User: The target is phage regulatory protein CII (CP76) from Betaproteobacteria.

Target sequence: MYQDQFEAIALAIADSGKPFKLVAAHVFPDMKPASAYARLKACCSAAGDQRLSLGHLLMLMQFCERYDPLYFLCDELGLRRPRKREPDDEHEDEAVKLVEVINQAADTMNRAVRAMEQLKVRGGIRAVA

Starting nanobody, numbered sequentially: EVQLVESGGGLVQPGGSLRLSCAASGFIDIGAEYSWVRQAPGKGLEWIGRILFEINTYYNPSLESLVTISRDNSKNTLYLQMNSLRAEDTATYYCARNDPGASLNPPSFRYWGQGTTVTVSS

Predicted starting complex, target first:
């Protein structure tokens, strides 16, 4: 279990096997490499006030092939952690029910991240087919 | 090759304080995770805490009030500050670095130092 969102993001990068510099370049492709590096470093710091947008967080998870930030959100919201979709996960019965849960993961993540951001601001995470 | 060397262990009186050091050499990426781990005589490994991105620290909740992890970026050196030491804190203290691409639950550490021994005794 992750202690906070910054641990989850940091561990996703640390455990990816990819250099931080390369991750930064992929997350911020429109920035110069030094600027992308500095920005990702700032977004990973608990002490600062810079944060990743949802879109940048998605790019980070896609590139790192790690889903620690999604798992953090699921843990905080009392949701079951989804598993990665497999090409042959479209089996009948129980597989169909599981695919529905997995296909809702992105919707759940978007709602959870938005809810967490609203609570913070207000004071107050290969698919039925 | 990554190398980790702990130092600063020794004999300390109960209630005392001690700062351990871990010098890291070899390939160092800002994204790498470093942990402090200890092993009391005849006991298993106990995770103390970790540092990520030079400043983000996370602790074993049972030890959080007793320890502080920090890093000197100019020296590639990690520190473990321990306060109000008791006999139960007698152990060999290790710094460790995770294996990139490994799960951290449970922790999987590829690179270990030789350890430094702390003895808390009158």
């Amino acid at each position: 279990m992750y202690q906070d969102q910054f641990e989850a993001i940091a561990l996703a990068i640390a455990d990816s096997g990819k250099p931080f510099k390369l991750v930064a370049a992929h997350v911020f492709p429109d920035m110069k490499p030094a600027s992308a590096y500095a920005r990702l470093k700032a977004c990973c710091s608990a002490a600062g006030d810079q944060r990743l947008s949802l879109g940048h967080l998605l790019m980070l998870m896609q590139f790192c092939e790690r889903y620690d930030p999604l798992y953090f959100l699921c843990d905080e919201l009392g949701l079951r952690r989804p598993r990665k979709r497999e090409p042959d996960d479209e089996h009948e019965d129980e597989a169909v029910k599981l695919v529905e849960v997995i296909n809702q993961a992105a919707d759940t993540m978007n709602r959870a991240v938005r809810a967490m951001e609203q609570l913070k601001v207000r004071g107050g995470i290969r698919a039925v087919a | 090759e990554v190398q980790l060397v702990e130092s600063g262990g020794g004999l300390v009186q109960p209630g005392g304080s001690l700062r351990l050091s871990c010098a890291a050499s070899g390939f160092i990426d800002i994204g790498a995770e470093y942990s402090w781990v200890r092993q009391a005589p005849g006991k298993g490994l106990e995770w103390i805490g970790r540092i990520l991105f030079e400043i983000n620290t996370y602790y074993n909740p049972s030890l959080e009030s007793l320890v502080t992890i920090s890093r000197d970026n100019s020296k590639n050196t990690l520190y473990l500050q321990m306060n109000s030491l008791r006999a139960e804190d007698t152990a060999t203290y290790y710094c460790a670095r995770n294996d990139p691409g490994a799960s951290l639950n449970p922790p999987s550490f590829r690179y270990w130092g030789q350890g430094t021994t702390v003895t808390v005794s009158s």

All effects on binding and all structures described here are computed predictions, not laboratory measurements.

Which way does F53Y/A102Y, in CDR2 and CDR3, shift affinity?

Expert: Downward; predicted affinity drops, so the starting nanobody remains the template. Neither version docks convincingly, leaving no reliable contacts to explain the drop.

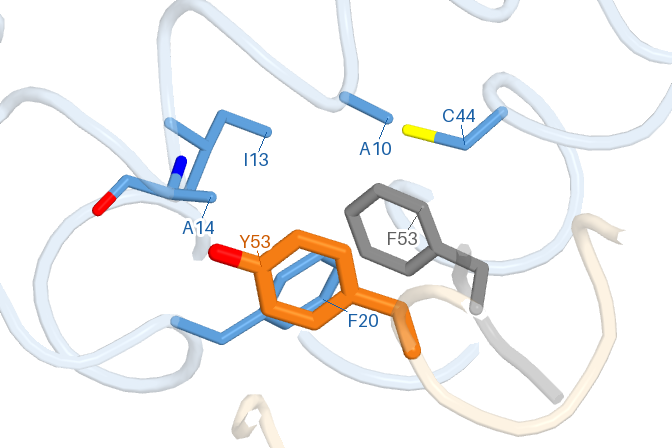
F53Y near target Ala10, Ala14 and Phe20, with the old side chain gray, the new one orange and target residues blue. These views use one predicted model apiece and draw its polar contacts as dashes; only those that persist from model to model count as bonds in the text.

User: How does affinity change with L52F, in CDR2?

Expert: Predicted affinity rises, and this design becomes the template. The binder now takes a credible position, with its Phe52 against target Glu7, Ala10 and Leu11. A broad ring probably covers this helix surface better than leucine does.

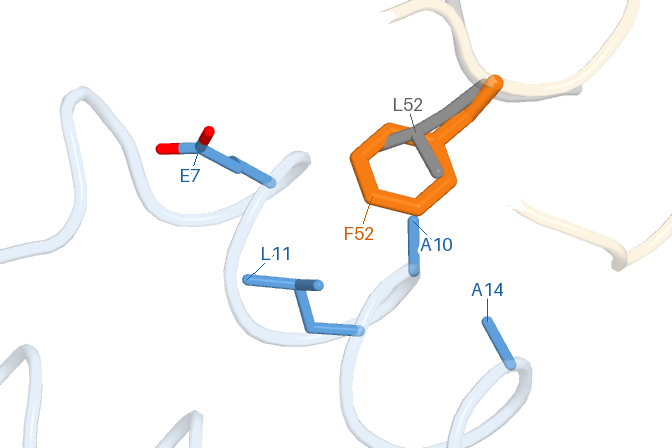
L52F with target Glu7, Ala10, Leu11 and Ala14.

User: Is I30D, in CDR1, tolerated without loss of affinity?

Expert: Yes, modelled affinity even improves, and the swap is kept. Binder Ile30 lies against target Phe20, Tyr37 and Lys41, whereas Asp30 rests on Tyr37 and hydrogen-bonds to it. The binder also shifts: its Arg50 meets target Leu11, its Phe53 trades target Cys44 for Lys41, and its Asn56 hydrogen-bonds to target Ser45. The gain may reflect this repositioning as much as the aspartate's own bond.

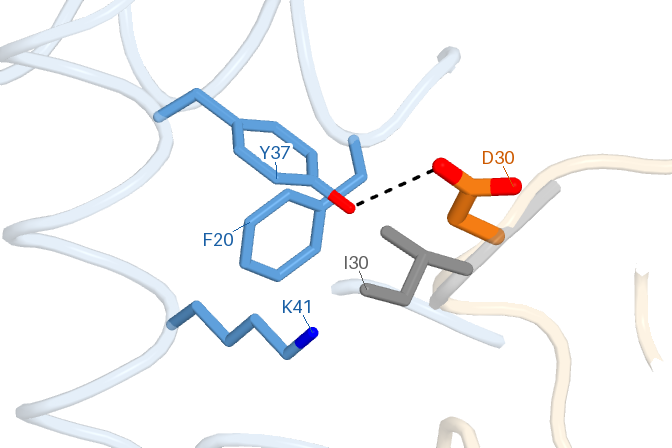
I30D with target Phe20, Tyr37 and Lys41.

User: How does Y58A/N105G, in CDR2 and CDR3, alter recognition of the target?

Expert: Predicted recognition worsens sharply, so the template stays. Binder Tyr58 lies along target Gln3, Asp4 and Glu7, hydrogen-bonding to Asp4 and the Glu7 backbone, while binder Asn105 has no consistent partner. After the swaps, no reliable placement remains. Losing the tyrosine is the likelier cause, though the pair cannot be separated.

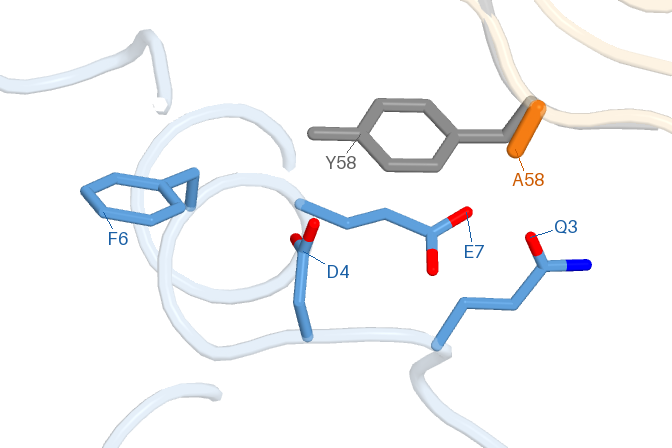
Y58A laid onto the template's pose, with target Gln3, Asp4, Phe6 and Glu7.

User: In which direction does G31D/F53A, in CDR1 and CDR2, move affinity?

Expert: Steeply downward in the prediction, and neither swap is kept. In the template, Gly31 grazes target Ala14 and Phe20, and Phe53 rests on target Phe20 and Lys41. The new design has no clear docking. Either the added charge or the missing ring could be responsible.

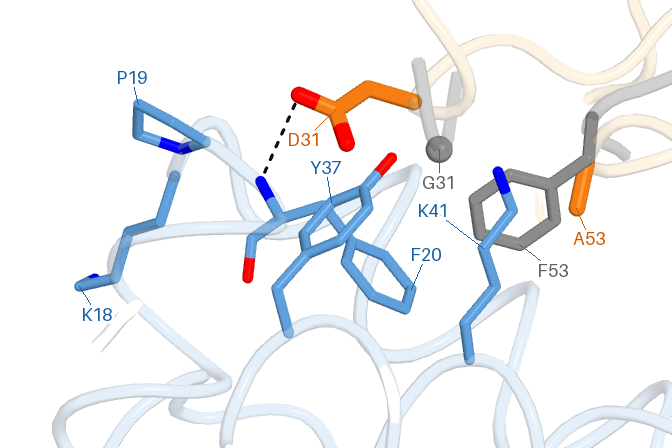
G31D/F53A with target Pro19, Phe20, Tyr37 and Lys41.

User: What happens to affinity with D30S/P107Q, in CDR1 and CDR3?

Expert: Predicted affinity falls heavily, and the template stands. Beforehand, binder Asp30 bonds to target Tyr37 and binder Pro107 brushes target Asp15 and Arg66; afterwards the placement is uncertain. Serine may be too short for that bond, or losing proline may loosen CDR3.

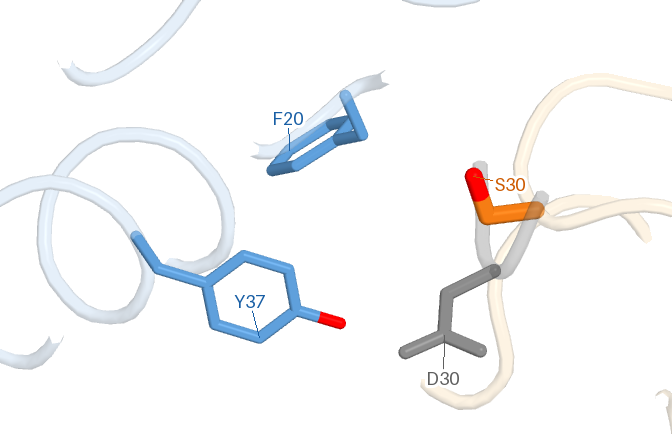
D30S with target Phe20 and Tyr37.

User: Does the binder tolerate E33S/S103R, in CDR1 and CDR3?

Expert: Yes, and expected affinity improves, making this the template. Binder Glu33 sits near the similarly negative target Asp15, whereas neutral Ser33 just grazes target Ala14. Binder Ser103 has no regular partner, while Arg103 lightly reaches target Asp15 and Arg66. Relief of charge repulsion is a plausible reason, but neither swap can be credited alone.

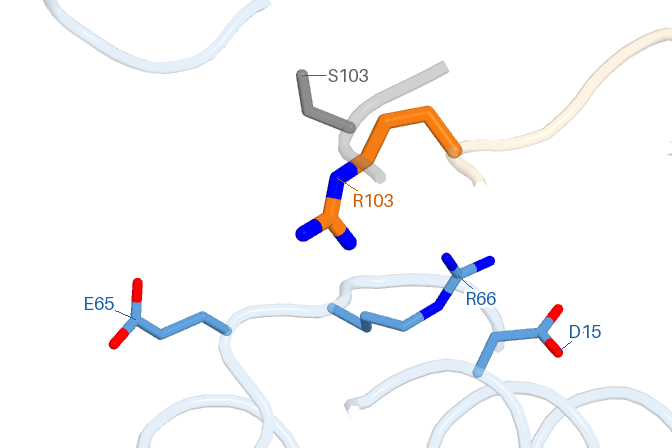
S103R with target Asp15, Glu65 and Arg66.

User: How does F53Y alone affect recognition?

Expert: Modelled recognition worsens, so phenylalanine stays. Binder Phe53 sits against target Phe20 and Lys41, but Tyr53 only skims target Tyr37 and Lys41. The hydrogen bond to the target's Phe20 backbone passes from binder Asp29 to Asp30, and binder Phe52 and Ile55 pick up target Ala14 and Phe20, respectively. The added hydroxyl seems to suit this largely nonpolar contact poorly.

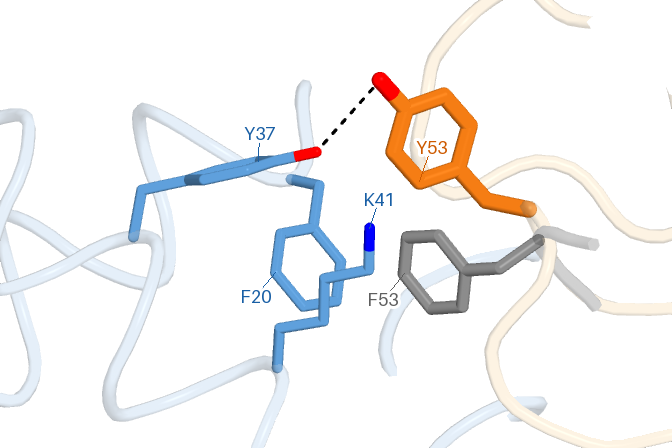
F53Y with target Phe20, Tyr37 and Lys41.

User: Which way does G31D by itself shift affinity?

Expert: Far downward, as computed, and the template is unchanged. Binder Gly31 makes only glancing contact with target Ala14 and Phe20, yet aspartate here is enough to leave the docking unresolved. The loop may need glycine's small size or flexibility, or may resist another acid beside its Asp29 and Asp30.

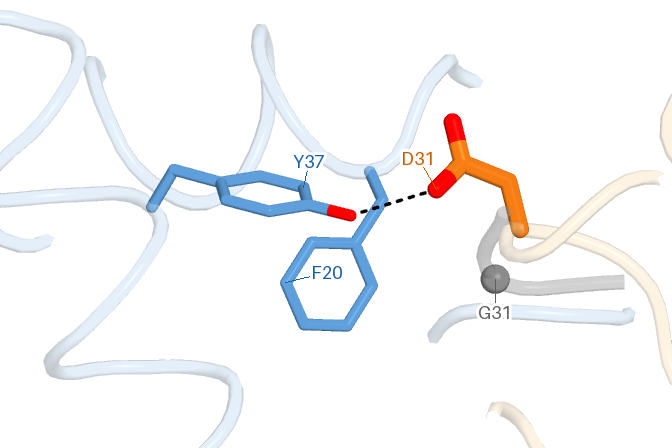
G31D with target Phe20 and Tyr37.

User: Describe the change in affinity from L104G, in CDR3.

Expert: Predicted affinity holds about steady, and the template keeps leucine. Binder Leu104 has no lasting target contact, so there is probably little to lose. Gly104 brushes target Arg66, and binder Arg103 comes near the similarly positive target Lys84, with no evident net effect.

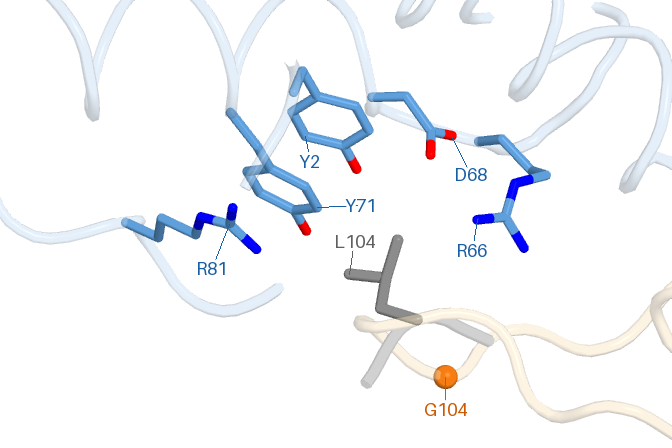
L104G with target Tyr2, Arg66, Asp68 and Tyr71.

User: Is R50M/Y59N, in CDR2, tolerated?

Expert: No, much of the predicted affinity is lost, and the design is set aside. Binder Arg50 forms a salt bridge with target Glu7 and leans on target Leu11, while binder Tyr59 hydrogen-bonds through its backbone to target Gln3. The new design finds no dependable position. Methionine cannot form the salt bridge, which may explain the loss, though Y59N could contribute.

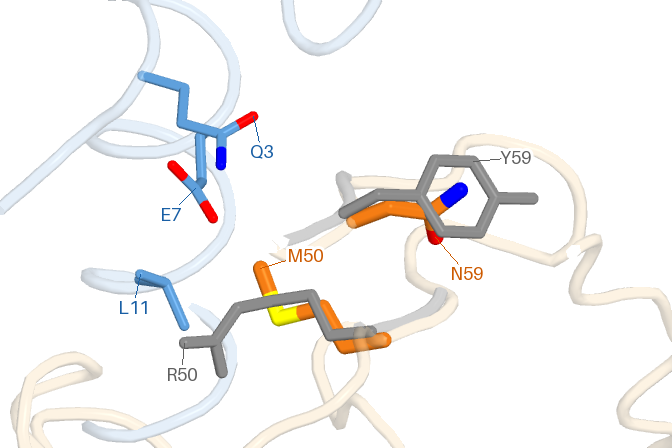
R50M/Y59N laid onto the template's pose, with target Gln3, Glu7 and Leu11.

User: What does G31D/G101T, in CDR1 and CDR3, do to recognition?

Expert: Predicted recognition worsens greatly, so neither swap carries forward. Where binder Gly31 hardly meets the target, Asp31 presses on target Pro19 and Phe20 and hydrogen-bonds to the Phe20 backbone. Binder Asp29 loses its own bond to that backbone, suggesting the aspartates compete. Binder position 101 only grazes target Asp15, as either glycine or threonine.

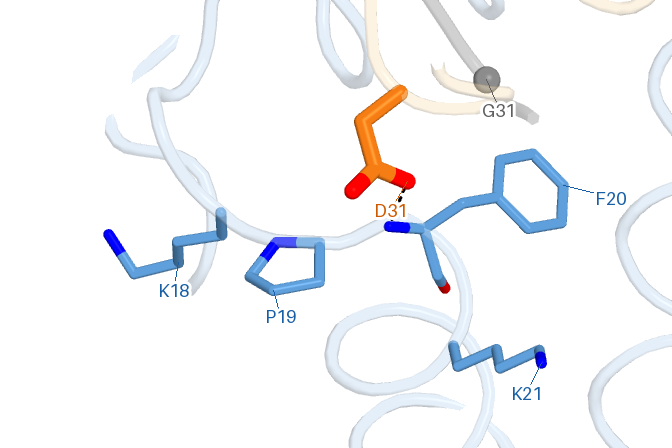
G31D with target Lys18, Pro19, Phe20 and Lys21.

User: Where does G31D/L104G take affinity?

Expert: Sharply downward in the model, leaving the template in place. Binder Gly31 and Leu104 offer little direct contact, yet replacing them leaves no trustworthy docking. Given how each swap fares alone, G31D is the probable cause.

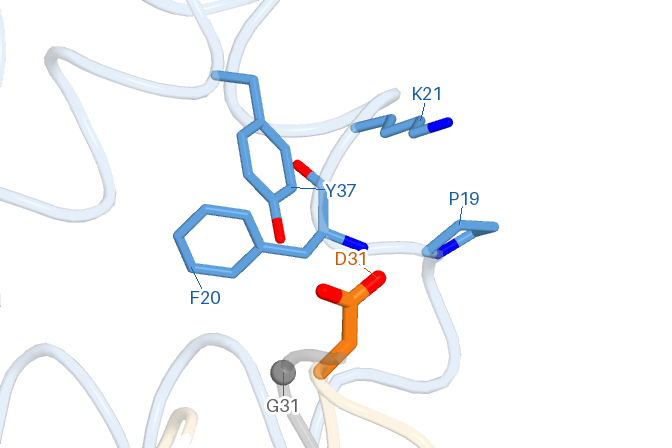
G31D laid onto the template's pose, with target Pro19, Phe20, Lys21 and Tyr37.

User: How does affinity respond to N56S/N98R, in CDR2 and CDR3?

Expert: Predicted affinity rises, and both swaps enter the template. Binder Asn98 hydrogen-bonds to target Asp15, whereas Arg98 forms a salt bridge with it, albeit near the positive target Arg66. Binder Asn56 bonds to the target's Cys44 backbone, while Ser56 merely skims Cys44 and Ser45. The salt bridge plausibly outweighs these costs, but no design isolates it.

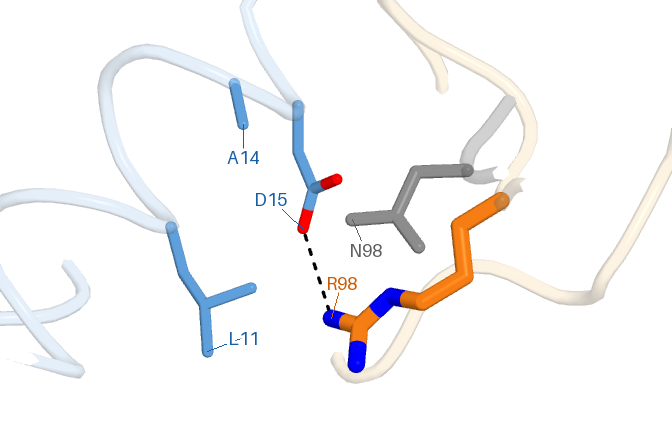
N98R with target Leu11, Ala14 and Asp15.

User: Is P107W, in CDR3, tolerated without loss of affinity?

Expert: No, expected affinity declines, so proline stays. In this template Pro107 rests on target Asp15 and Arg66, but Trp107 finds no stable partner. Binder Pro100 gains contact with target Gly17, and binder Leu104 replaces Asn105 against target Tyr71. Exchanging rigid proline for a bulky ring probably reshapes the loop.

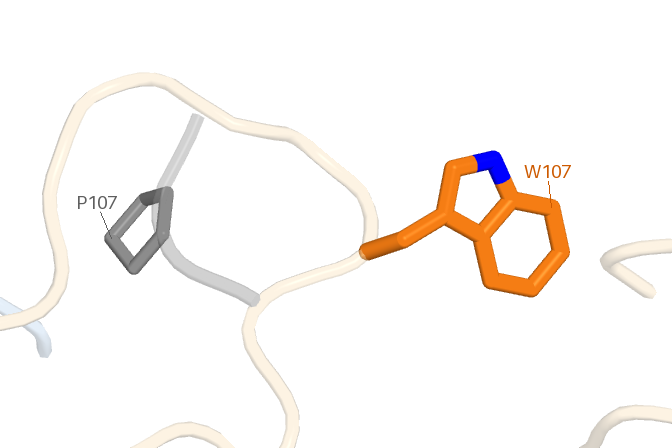
P107W, with the old binder laid onto the new pose and no target residue close enough to draw.

User: Which design is best overall, and what does this target want from a binder?

Expert: The best carries I30D/E33S/L52F/N56S/N98R/S103R. It is predicted to bind far better than the start, with moderate confidence in its interface.

Final sequence: EVQLVESGGGLVQPGGSLRLSCAASGFIDDGASYSWVRQAPGKGLEWIGRIFFEISTYYNPSLESLVTISRDNSKNTLYLQMNSLRAEDTATYYCARRDPGARLNPPSFRYWGQGTTVTVSS

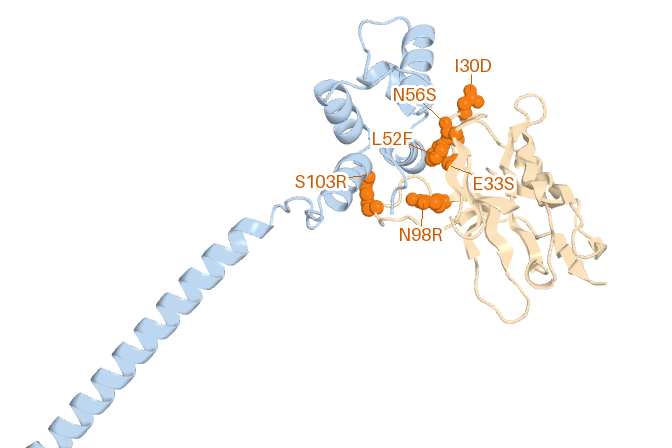
The whole final complex, with the target pale blue, the binder pale orange and side chains that differ from the start as orange spheres.

The predictions favor an aromatic CDR2: Phe52 on target Glu7, Ala10 and Leu11, Phe53 on target Phe20 and Lys41, and Tyr58 along target Gln3, Asp4 and Glu7. Complementary charges accompany these rings, with binder Arg50, Glu54 and Arg98 pairing with target Glu7, Lys41 and Asp15, respectively.

In CDR1 they favor hydrogen-bond acceptors, Asp29 for the target's Phe20 backbone and Asp30 for target Tyr37, followed by glycine at 31. In CDR3, the backbones of Gly101 and Ala102 bond to target Asp15 and Arg66, Pro107 rests on that same pair, and Asn105 meets target Tyr2 and Tyr71. Several of these roles rest only on modelled contacts or paired swaps.

On the binder, the predictions argue against aspartate at 31 above all, and also against tyrosine at 53 and tryptophan at 107. More tentatively, they discourage removing binder Arg50 or Tyr58, or placing an acidic side chain beside target Asp15.